# Fitting a nanobody to a DUF1579 protein

A leucine on a beta strand lies at the heart of this site, with threonines, a valine and other leucines nearby. The target is a DUF1579 domain-containing protein from Planctomycetota, possibly just one domain of it, and the binder is a nanobody. All structures and binding outcomes here come from computation, and none is measured.

Target sequence: MEVTPCLDCLSAPAGTWTGLRVNPVSGESFPMSVEIDDGGRQFIGTVQTDEITFWRFSGHVVDGADFTADERAEWESALGREVTADLLLIEFEPETKLEGHFIRGTFRACIEDDAMTGIQVDGEYQHEFSLLWQS

Starting nanobody: QVQLVESGGGLVQAGGSLRLSCAASGSISNVIVSGWYRQAPGKQRELVAAIFLNGRTIYADSVKGRFTISRDNAKNTVYLQMNSLKPGDTAVYYCNLVIARGKELEDYWGQGTQVTVSS

Here is the predicted structure of the unmutated complex.
Amino acid sequence: MEVTPCLDCLSAPAGTWTGLRVNPVSGESFPMSVEIDDGGRQFIGTVQTDEITFWRFSGHVVDGADFTADERAEWESALGREVTADLLLIEFEPETKLEGHFIRGTFRACIEDDAMTGIQVDGEYQHEFSLLWQS
Amino acid sequence: QVQLVESGGGLVQAGGSLRLSCAASGSISNVIVSGWYRQAPGKQRELVAAIFLNGRTIYADSVKGRFTISRDNAKNTVYLQMNSLKPGDTAVYYCNLVIARGKELEDYWGQGTQVTVSS
């Protein structure tokens, strides 16, 4: 019995992405960063959502190849782009506040080249974010 | 360092059009958002339009449908097409770039270009 390596499995890289989170209605923006401690299909890290708010999160890779038509539409709407089979999708949730404001909701993003882009959804509340790899 | 140079401002009659350009030079990398702001005498600087690295755009309500922001990444240039200009659009227009460097964001601003809309 042998374990076959998964050569096509998508996994999130470890590292830090930095940029902005924006309220799409008001245009108000905040500094945001995401640090993934260790890469993989399951991962943990730290998210900063404004100058003073930092949380630990857990997340995972989402396999777009297995999407139903409804799931694909939901993700394409959230990301504002086409979702291809080789697009790295992630979903993560804040778990432990380190400092700052209370936050909640689900973060959905894609990682492509040096960019992590997506949305934070908490019921009717939604912010968009755009981050670039730093290290 | 990054330097921003605006151009394309001037005097125009109400109903006319102008296209502003913002050329960026220097160590251009990691641009998160590019934008245009304006400031009329005695007023605070306000956002006019912004374009993010993923192509998403936002506009002030007062300019929606009349102004269009765009960019040419190969030329490191951001544009603002201003149509159906009104006297209320008279202001100094400033270009802004927000760049990520490590865990920090850096704001860069141009010197501004005057737009004057006569009735």
């Amino acid at each position: 019995m042998e374990v076959t390596p998964c050569l096509d499995c998508l996994s999130a890289p470890a590292g830090t992405w930095t940029g902005l989170r924006v309220n799409p209605v008001s245009g108000e923006s905040f500094p945001m960063s995401v640090e993934i401690d260790d890469g993989g299909r399951q991962f943990i890290g730290t998210v900063q959502t404004d100058e003073i708010t930092f949380w630990r999160f857990s997340g995972h890779v989402v396999d777009g190849a297995d999407f139903t038509a409804d799931e694909r539409a939901e993700w394409e709407s959230a990301l504002g782009r086409e979702v291809t089979a080789d697009l790295l999708l992630i979903e993560f949730e804040p778990e432990t506040k380190l400092e700052g404001h209370f936050i909640r909701g689900t973060f959905r993003a894609c990682i492509e080249d040096d960019a992590m882009t997506g949305i934070q959804v908490d019921g009717e509340y939604q912010h968009e974010f755009s981050l670039l790899w730093q290290s | 360092q990054v330097q921003l140079v605006e151009s394309g401002g001037g005097l125009v009659q109400a109903g006319g059009s102008l296209r502003l350009s913002c050329a960026a030079s220097g160590s251009i990398s990691n641009v998160i958002v590019s934008g245009w702001y304006r400031q009329a005498p005695g007023k605070q600087r306000e956002l006019v339009a912004a374009i993010f690295l993923n192509g998403r755009t936002i506009y002030a309500d007062s300019v929606k449908g009349r102004f269009t922001i765009s960019r040419d990444n190969a030329k490191n240039t951001v544009y603002l097409q201003m149509n159906s200009l009104k006297p209320g659009d008279t202001a100094v227009y400033y270009c802004n770039l927000v760049i990520a460097r490590g865990k920090e964001l850096e704001d860069y601003w141009g010197q501004g270009t005057q737009v004057t809309v006569s009735s």

Numbering is sequential along each chain, not by an antibody scheme. Every replacement is in the binder, and each candidate is made from and compared with the running best, initially the starting nanobody.

## 1. Val33Ile

Val33 in CDR1 rests against target Leu20. What does one more carbon do?

Result: The candidate is a poorer predicted binder and is set aside. It has no reliable pose, so crowding by the longer branch is only a guess.

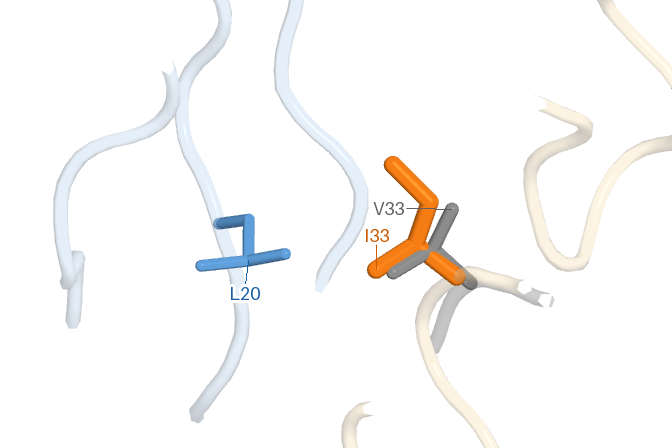
Val33Ile beside target Leu20, with the old side chain gray, the new one orange and target residues blue. In every panel, a dashed line is a polar contact in that particular model; the text follows the consensus of the predictions, so the two can differ.

## 2. Leu105Phe

Leu105 in CDR3 lies against target Gly19, Leu20 and Pro31. How does an aromatic ring fare here?

Result: This is a far poorer predicted binder, and Leu105 stays. The complex cannot be modelled with confidence; a rigid ring may not fit where leucine does.

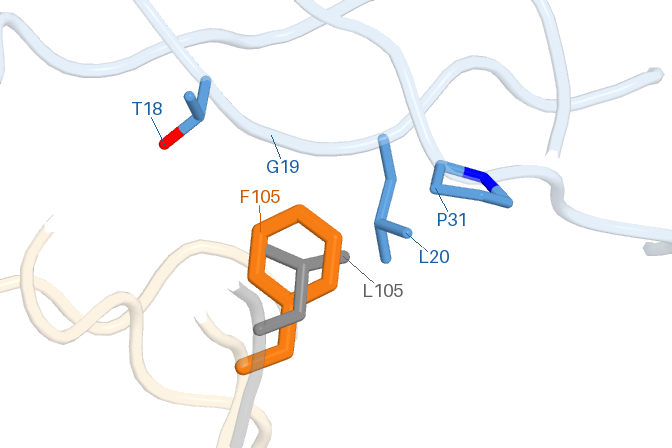
Leu105Phe with target Thr18, Gly19, Leu20 and Pro31.

## 3. Arg56Lys

Arg56 in CDR2 touches target Pro24 and forms a salt bridge with Glu128. Does it matter which side chain supplies the charge?

Result: The candidate is a comparable predicted binder, so the running best stands. Lysine keeps the bridge but leaves Pro24, while binder Val98 meets target Leu20. Either positive group seems to serve.

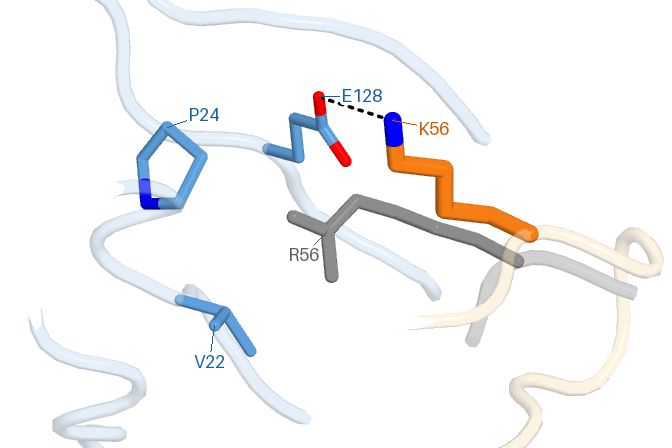
Arg56Lys with target Val22, Pro24 and Glu128.

## 4. Phe52Thr

Phe52 in CDR2 leans on target Val22. What happens with a small polar residue?

Result: Threonine makes a poorer predicted binder and is dropped. The pose is uncertain, but threonine is probably too short to cover Val22 as the ring does.

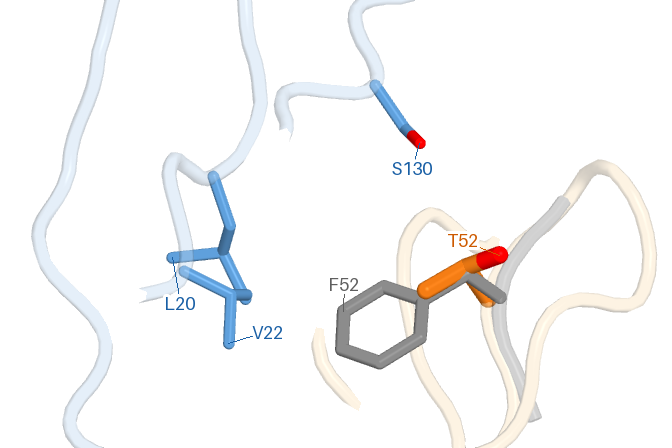
Phe52Thr with target Leu20, Val22 and Ser130.

## 5. Ile58Phe

Ile58 in CDR2 only grazes target Gly27. What does a ring change?

Result: The candidate is a better predicted binder and becomes the running best. Phe58 lies against the target loop at Pro24 and Ser26, and against Gly27. Glycine leaves the backbone exposed, which likely suits a flat ring with longer reach.

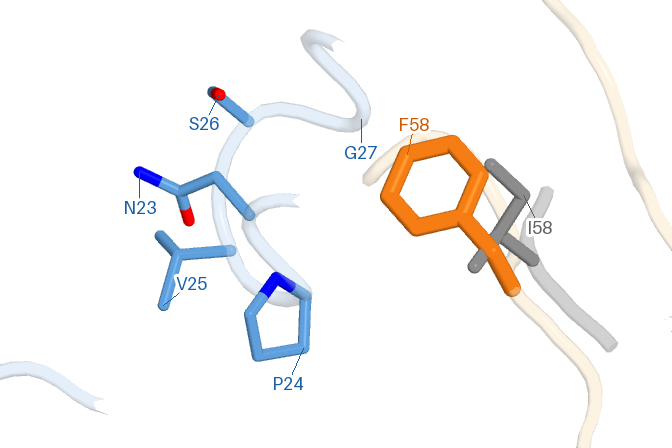
Ile58Phe with the target stretch from Asn23 to Gly27.

## 6. Ile32Pro

Ile32 in CDR1 contacts target Gly19, Leu20, Ser130 and Leu132. How does proline compare?

Result: It gives a far poorer predicted binder and is discarded. No dependable pose emerges. Proline has less reach and constrains the backbone, either of which could disturb this hydrophobic contact.

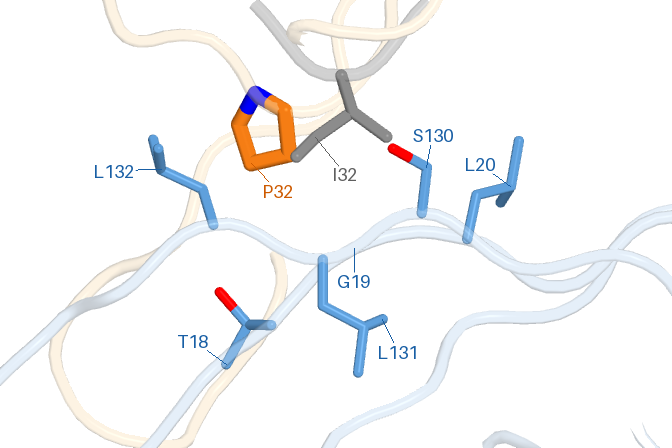
Ile32Pro with target Gly19, Leu20, Ser130 and Leu132.

## 7. Gly102Asn

The backbone of Gly102 in CDR3 hydrogen-bonds to target Thr18 and Gln134. What follows from adding a side chain?

Result: A better predicted binder emerges, and Asn102 joins Phe58 in the running best. The Thr18 bond goes, but the Gln134 bond remains, and the backbone of binder Lys103 now bonds to Gln134 too. Binder Asn30 and Ile32 gain contact with target Leu132 and Leu131, respectively. The benefit may come from how the loop settles.

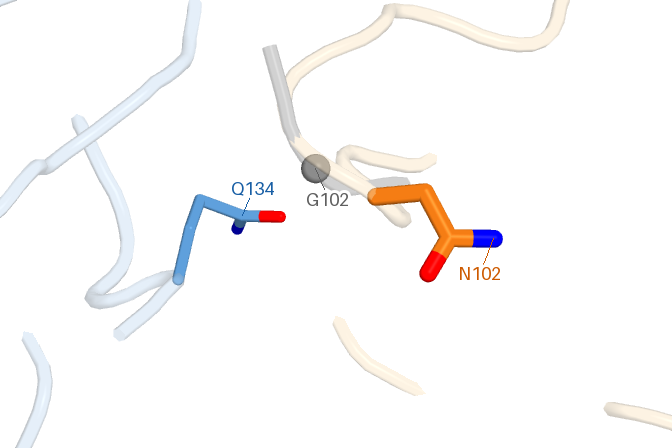
Gly102Asn beside target Gln134.

## 8. Ile32Met

Ile32 now touches target Leu131 as well as Gly19, Leu20, Ser130 and Leu132. What is the effect of an unbranched hydrophobic chain?

Result: The candidate is a much poorer predicted binder, so Ile32 remains. Its placement on the target is unresolved. Taken with proline, this suggests that isoleucine's shape matters beyond its hydrophobicity.

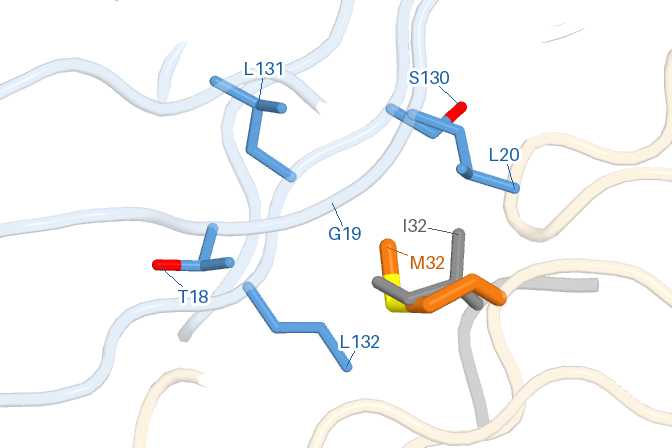
Ile32Met with target Gly19, Leu20 and Ser130 to Leu132.

## 9. Ala100Leu

Ala100 in CDR3 sits against target Thr18, and its backbone hydrogen-bonds to Gln134. How does extra bulk play out?

Result: Leucine yields a far poorer predicted binder and is not kept. It touches target Thr18 and Leu132, and binder Arg56 gains a bond to the backbone of target Ser77. However, binder residues 100 and 102 lose their Gln134 bonds, Ile32 leaves target Leu131, and Lys103 leaves target Thr16. The bulk probably displaces CDR3.

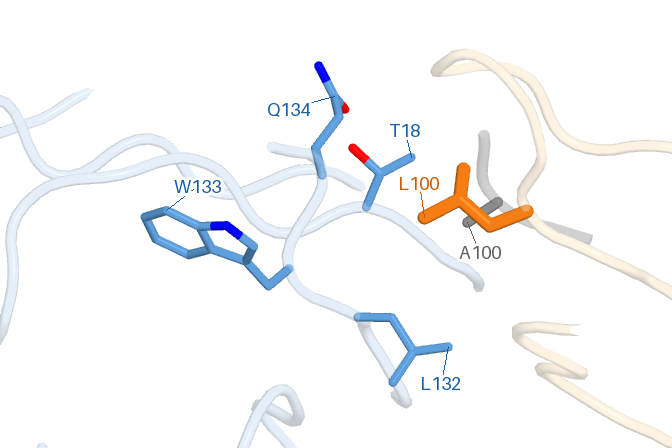
Ala100Leu with target Thr18, Leu132, Trp133 and Gln134.

## 10. Leu105Tyr

Leu105 still meets target Gly19, Leu20 and Pro31. What about a ring bearing a hydroxyl?

Result: This too is a far poorer predicted binder, with no trustworthy pose, and the running best holds. Tyrosine and phenylalanine together suggest a space ill suited to aromatic rings.

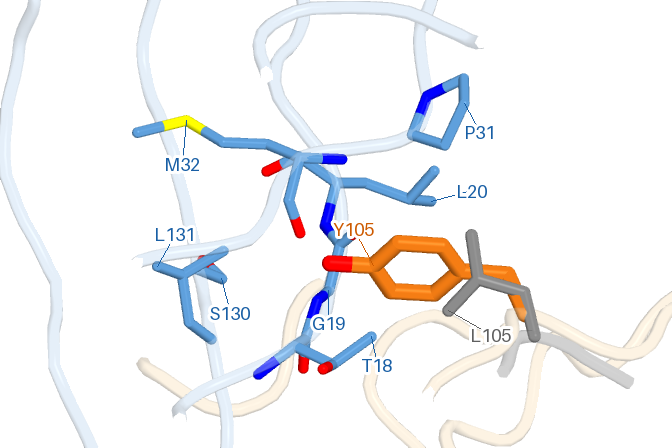
Leu105Tyr laid onto the earlier design's pose, with target residues including Thr18, Gly19, Leu20 and Pro31.

## 11. Asn30Ala

Asn30 in CDR1 rests on target Leu132. What does trimming it to a methyl group do?

Result: The candidate is a much poorer predicted binder and is set aside. Alanine scarcely reaches Leu132, binder Leu47 loses target Gly27, and Phe58 loses target Pro24. Asparagine may help seat the whole nanobody, despite being polar beside a leucine.

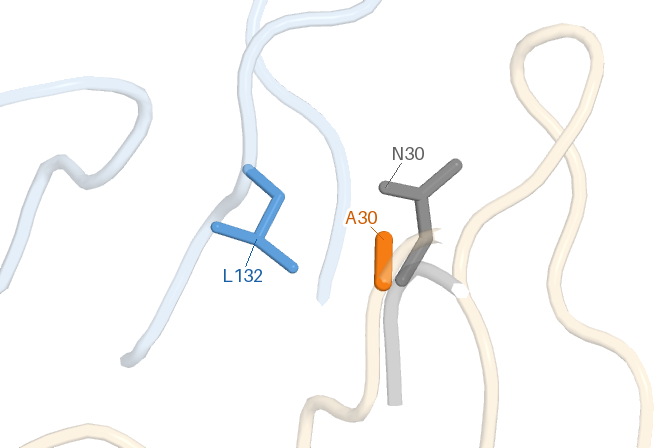
Asn30Ala beside target Leu132.

## 12. Val33Lys

Val33 remains against target Leu20. How does a long, charged side chain behave there?

Result: Lysine gives a better predicted binder and is carried forward with Phe58 and Asn102. It keeps the Leu20 contact, while binder Phe58 leaves target Pro24. The contacts do not explain the gain; possibly lysine's carbon chain covers Leu20 while its charged tip stays in water.

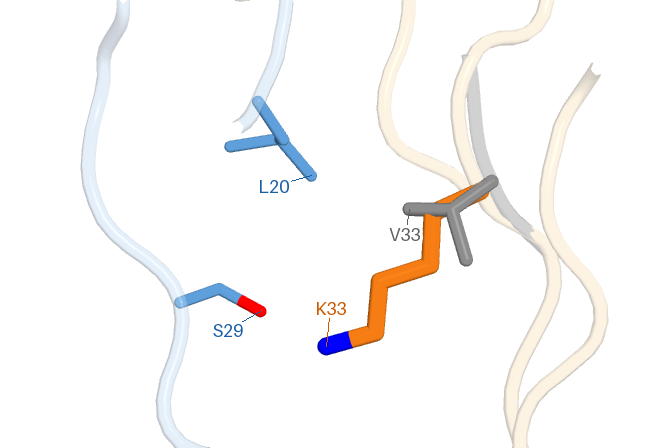
Val33Lys with target Leu20 and Ser29.

## 13. Val98Ile

Val98 in CDR3 also touches target Leu20. Does a slightly larger side chain matter?

Result: The candidate is about as good a predicted binder, and Val98 stays. Isoleucine makes the same contact, so the extra carbon seems tolerated without adding anything.

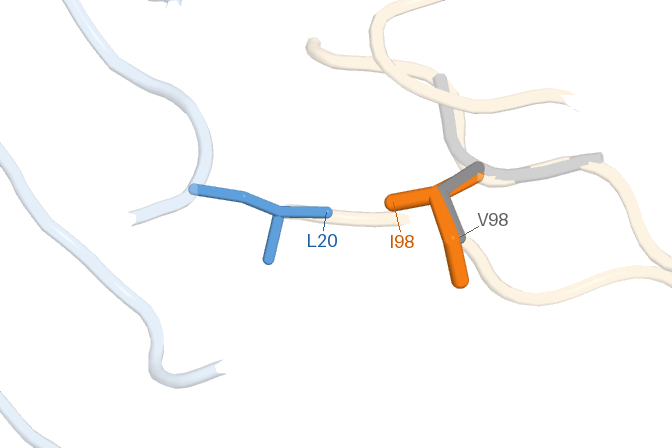
Val98Ile beside target Leu20.

## 14. Phe52Ser

Phe52 still covers target Val22. How does serine do in its place?

Result: It makes a poorer predicted binder and is dropped. Ser52 loses Val22 and only brushes target Ser130, although binder Lys33 gains a hydrogen bond to target Ser29. As with threonine, lost hydrophobic cover is the likely cost.

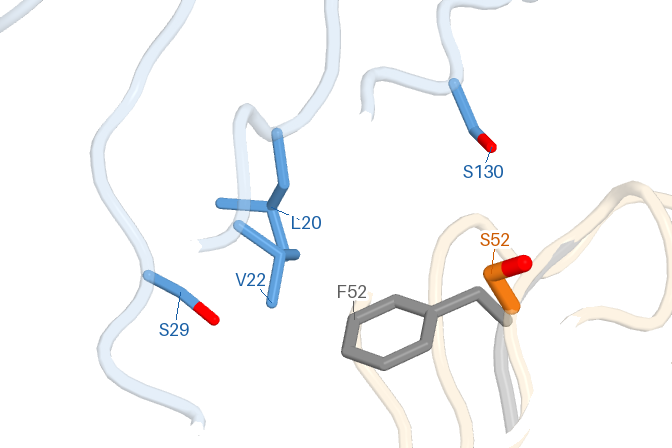
Phe52Ser with target Leu20, Val22, Ser29 and Ser130.

## 15. Lys33Leu

Lys33 lies along target Leu20. What happens when leucine meets leucine?

Result: The candidate is a far poorer predicted binder, so Lys33 is retained. Leu33 still touches Leu20, and the contacts leave the drop unexplained. With the valine and isoleucine results, it suggests that this position prefers a slender, polar-tipped chain to a branched hydrophobic one.

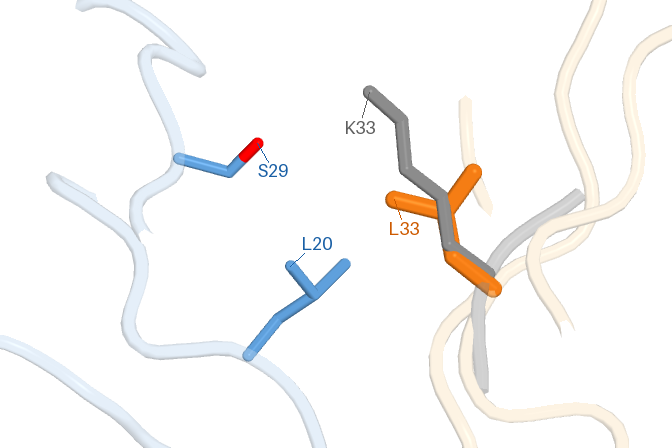
Lys33Leu with target Leu20 and Ser29.

## 16. Arg101Glu

Arg101 in CDR3 makes only glancing contact with target Gln134. What does reversing its charge do?

Result: The candidate is a similar predicted binder, leaving the running best unchanged. Glu101 is just as peripheral, so charge here probably matters little. Binder Leu53 gains target Ala115, while Asn30 loses target Leu132 and Ala100 loses target Thr18 and its Gln134 bond.

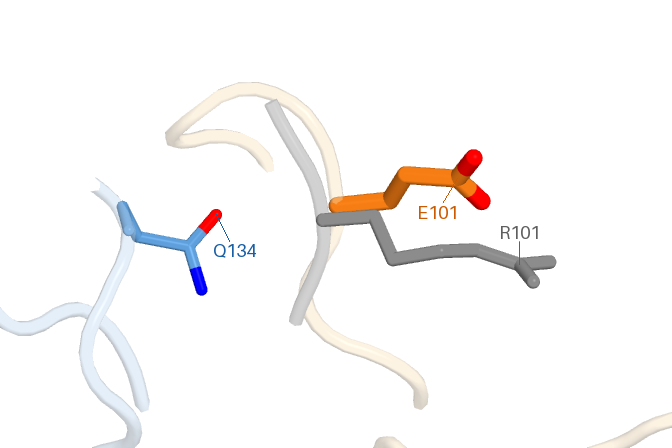
Arg101Glu beside target Gln134.

## 17. Leu53Asn

Leu53 in CDR2 sits against target Ser130 and Leu132. How does a polar residue of similar size compare?

Result: Asparagine produces a poorer predicted binder and is not adopted. It hydrogen-bonds to Ser130 but gives up Leu132, and binder Arg56 loses a bond to the backbone of target Leu79. The new bond apparently does not repay those losses.

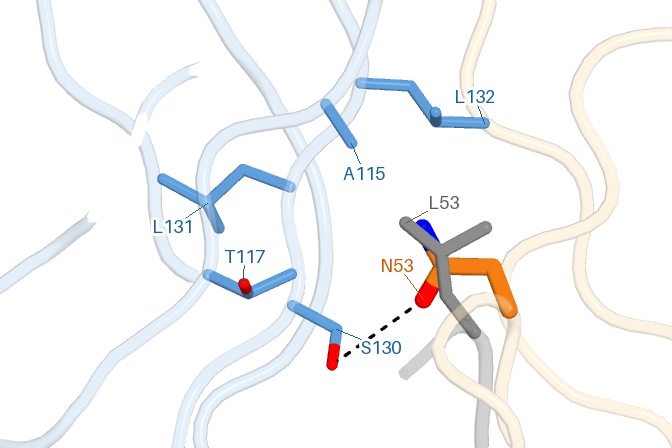
Leu53Asn with target Ala115, Thr117 and Ser130 to Leu132.

## The overall best

The best design carries Val33Lys/Ile58Phe/Gly102Asn. It is a far better predicted binder than the starting nanobody, and its interface is modelled with confidence.

Final nanobody: QVQLVESGGGLVQAGGSLRLSCAASGSISNVIKSGWYRQAPGKQRELVAAIFLNGRTFYADSVKGRFTISRDNAKNTVYLQMNSLKPGDTAVYYCNLVIARNKELEDYWGQGTQVTVSS

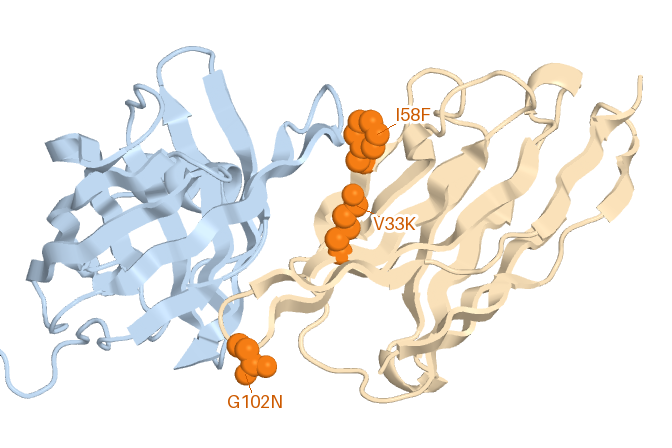
The whole final complex, with the target pale blue, the binder pale orange and the side chains that differ from the start as orange spheres.

## What this target wants

The predictions favor closely fitted hydrophobic cover on the target's strands: binder Ile32 across Leu20 and Leu132, Leu105 by Leu20 and Pro31, Phe52 on Val22, and Leu53 on Leu132. Target Leu20 also accepts valine or isoleucine at binder position 98, while lysine does best of the residues tried at 33.

Around this core, they favor binder Asn30 against target Leu132, a phenylalanine at 58 over target Ser26 and Gly27, and arginine or lysine at 56 facing target Glu128. In CDR3, a small Ala100 and Asn102 go with backbone hydrogen bonds to target Gln134, while position 101 tolerates either charge.

The binder replacements they disfavor are rings at 105, leucine's bulk at 100, proline or methionine at 32, leucine or isoleucine at 33, alanine at 30, and small polar residues at 52 or 53.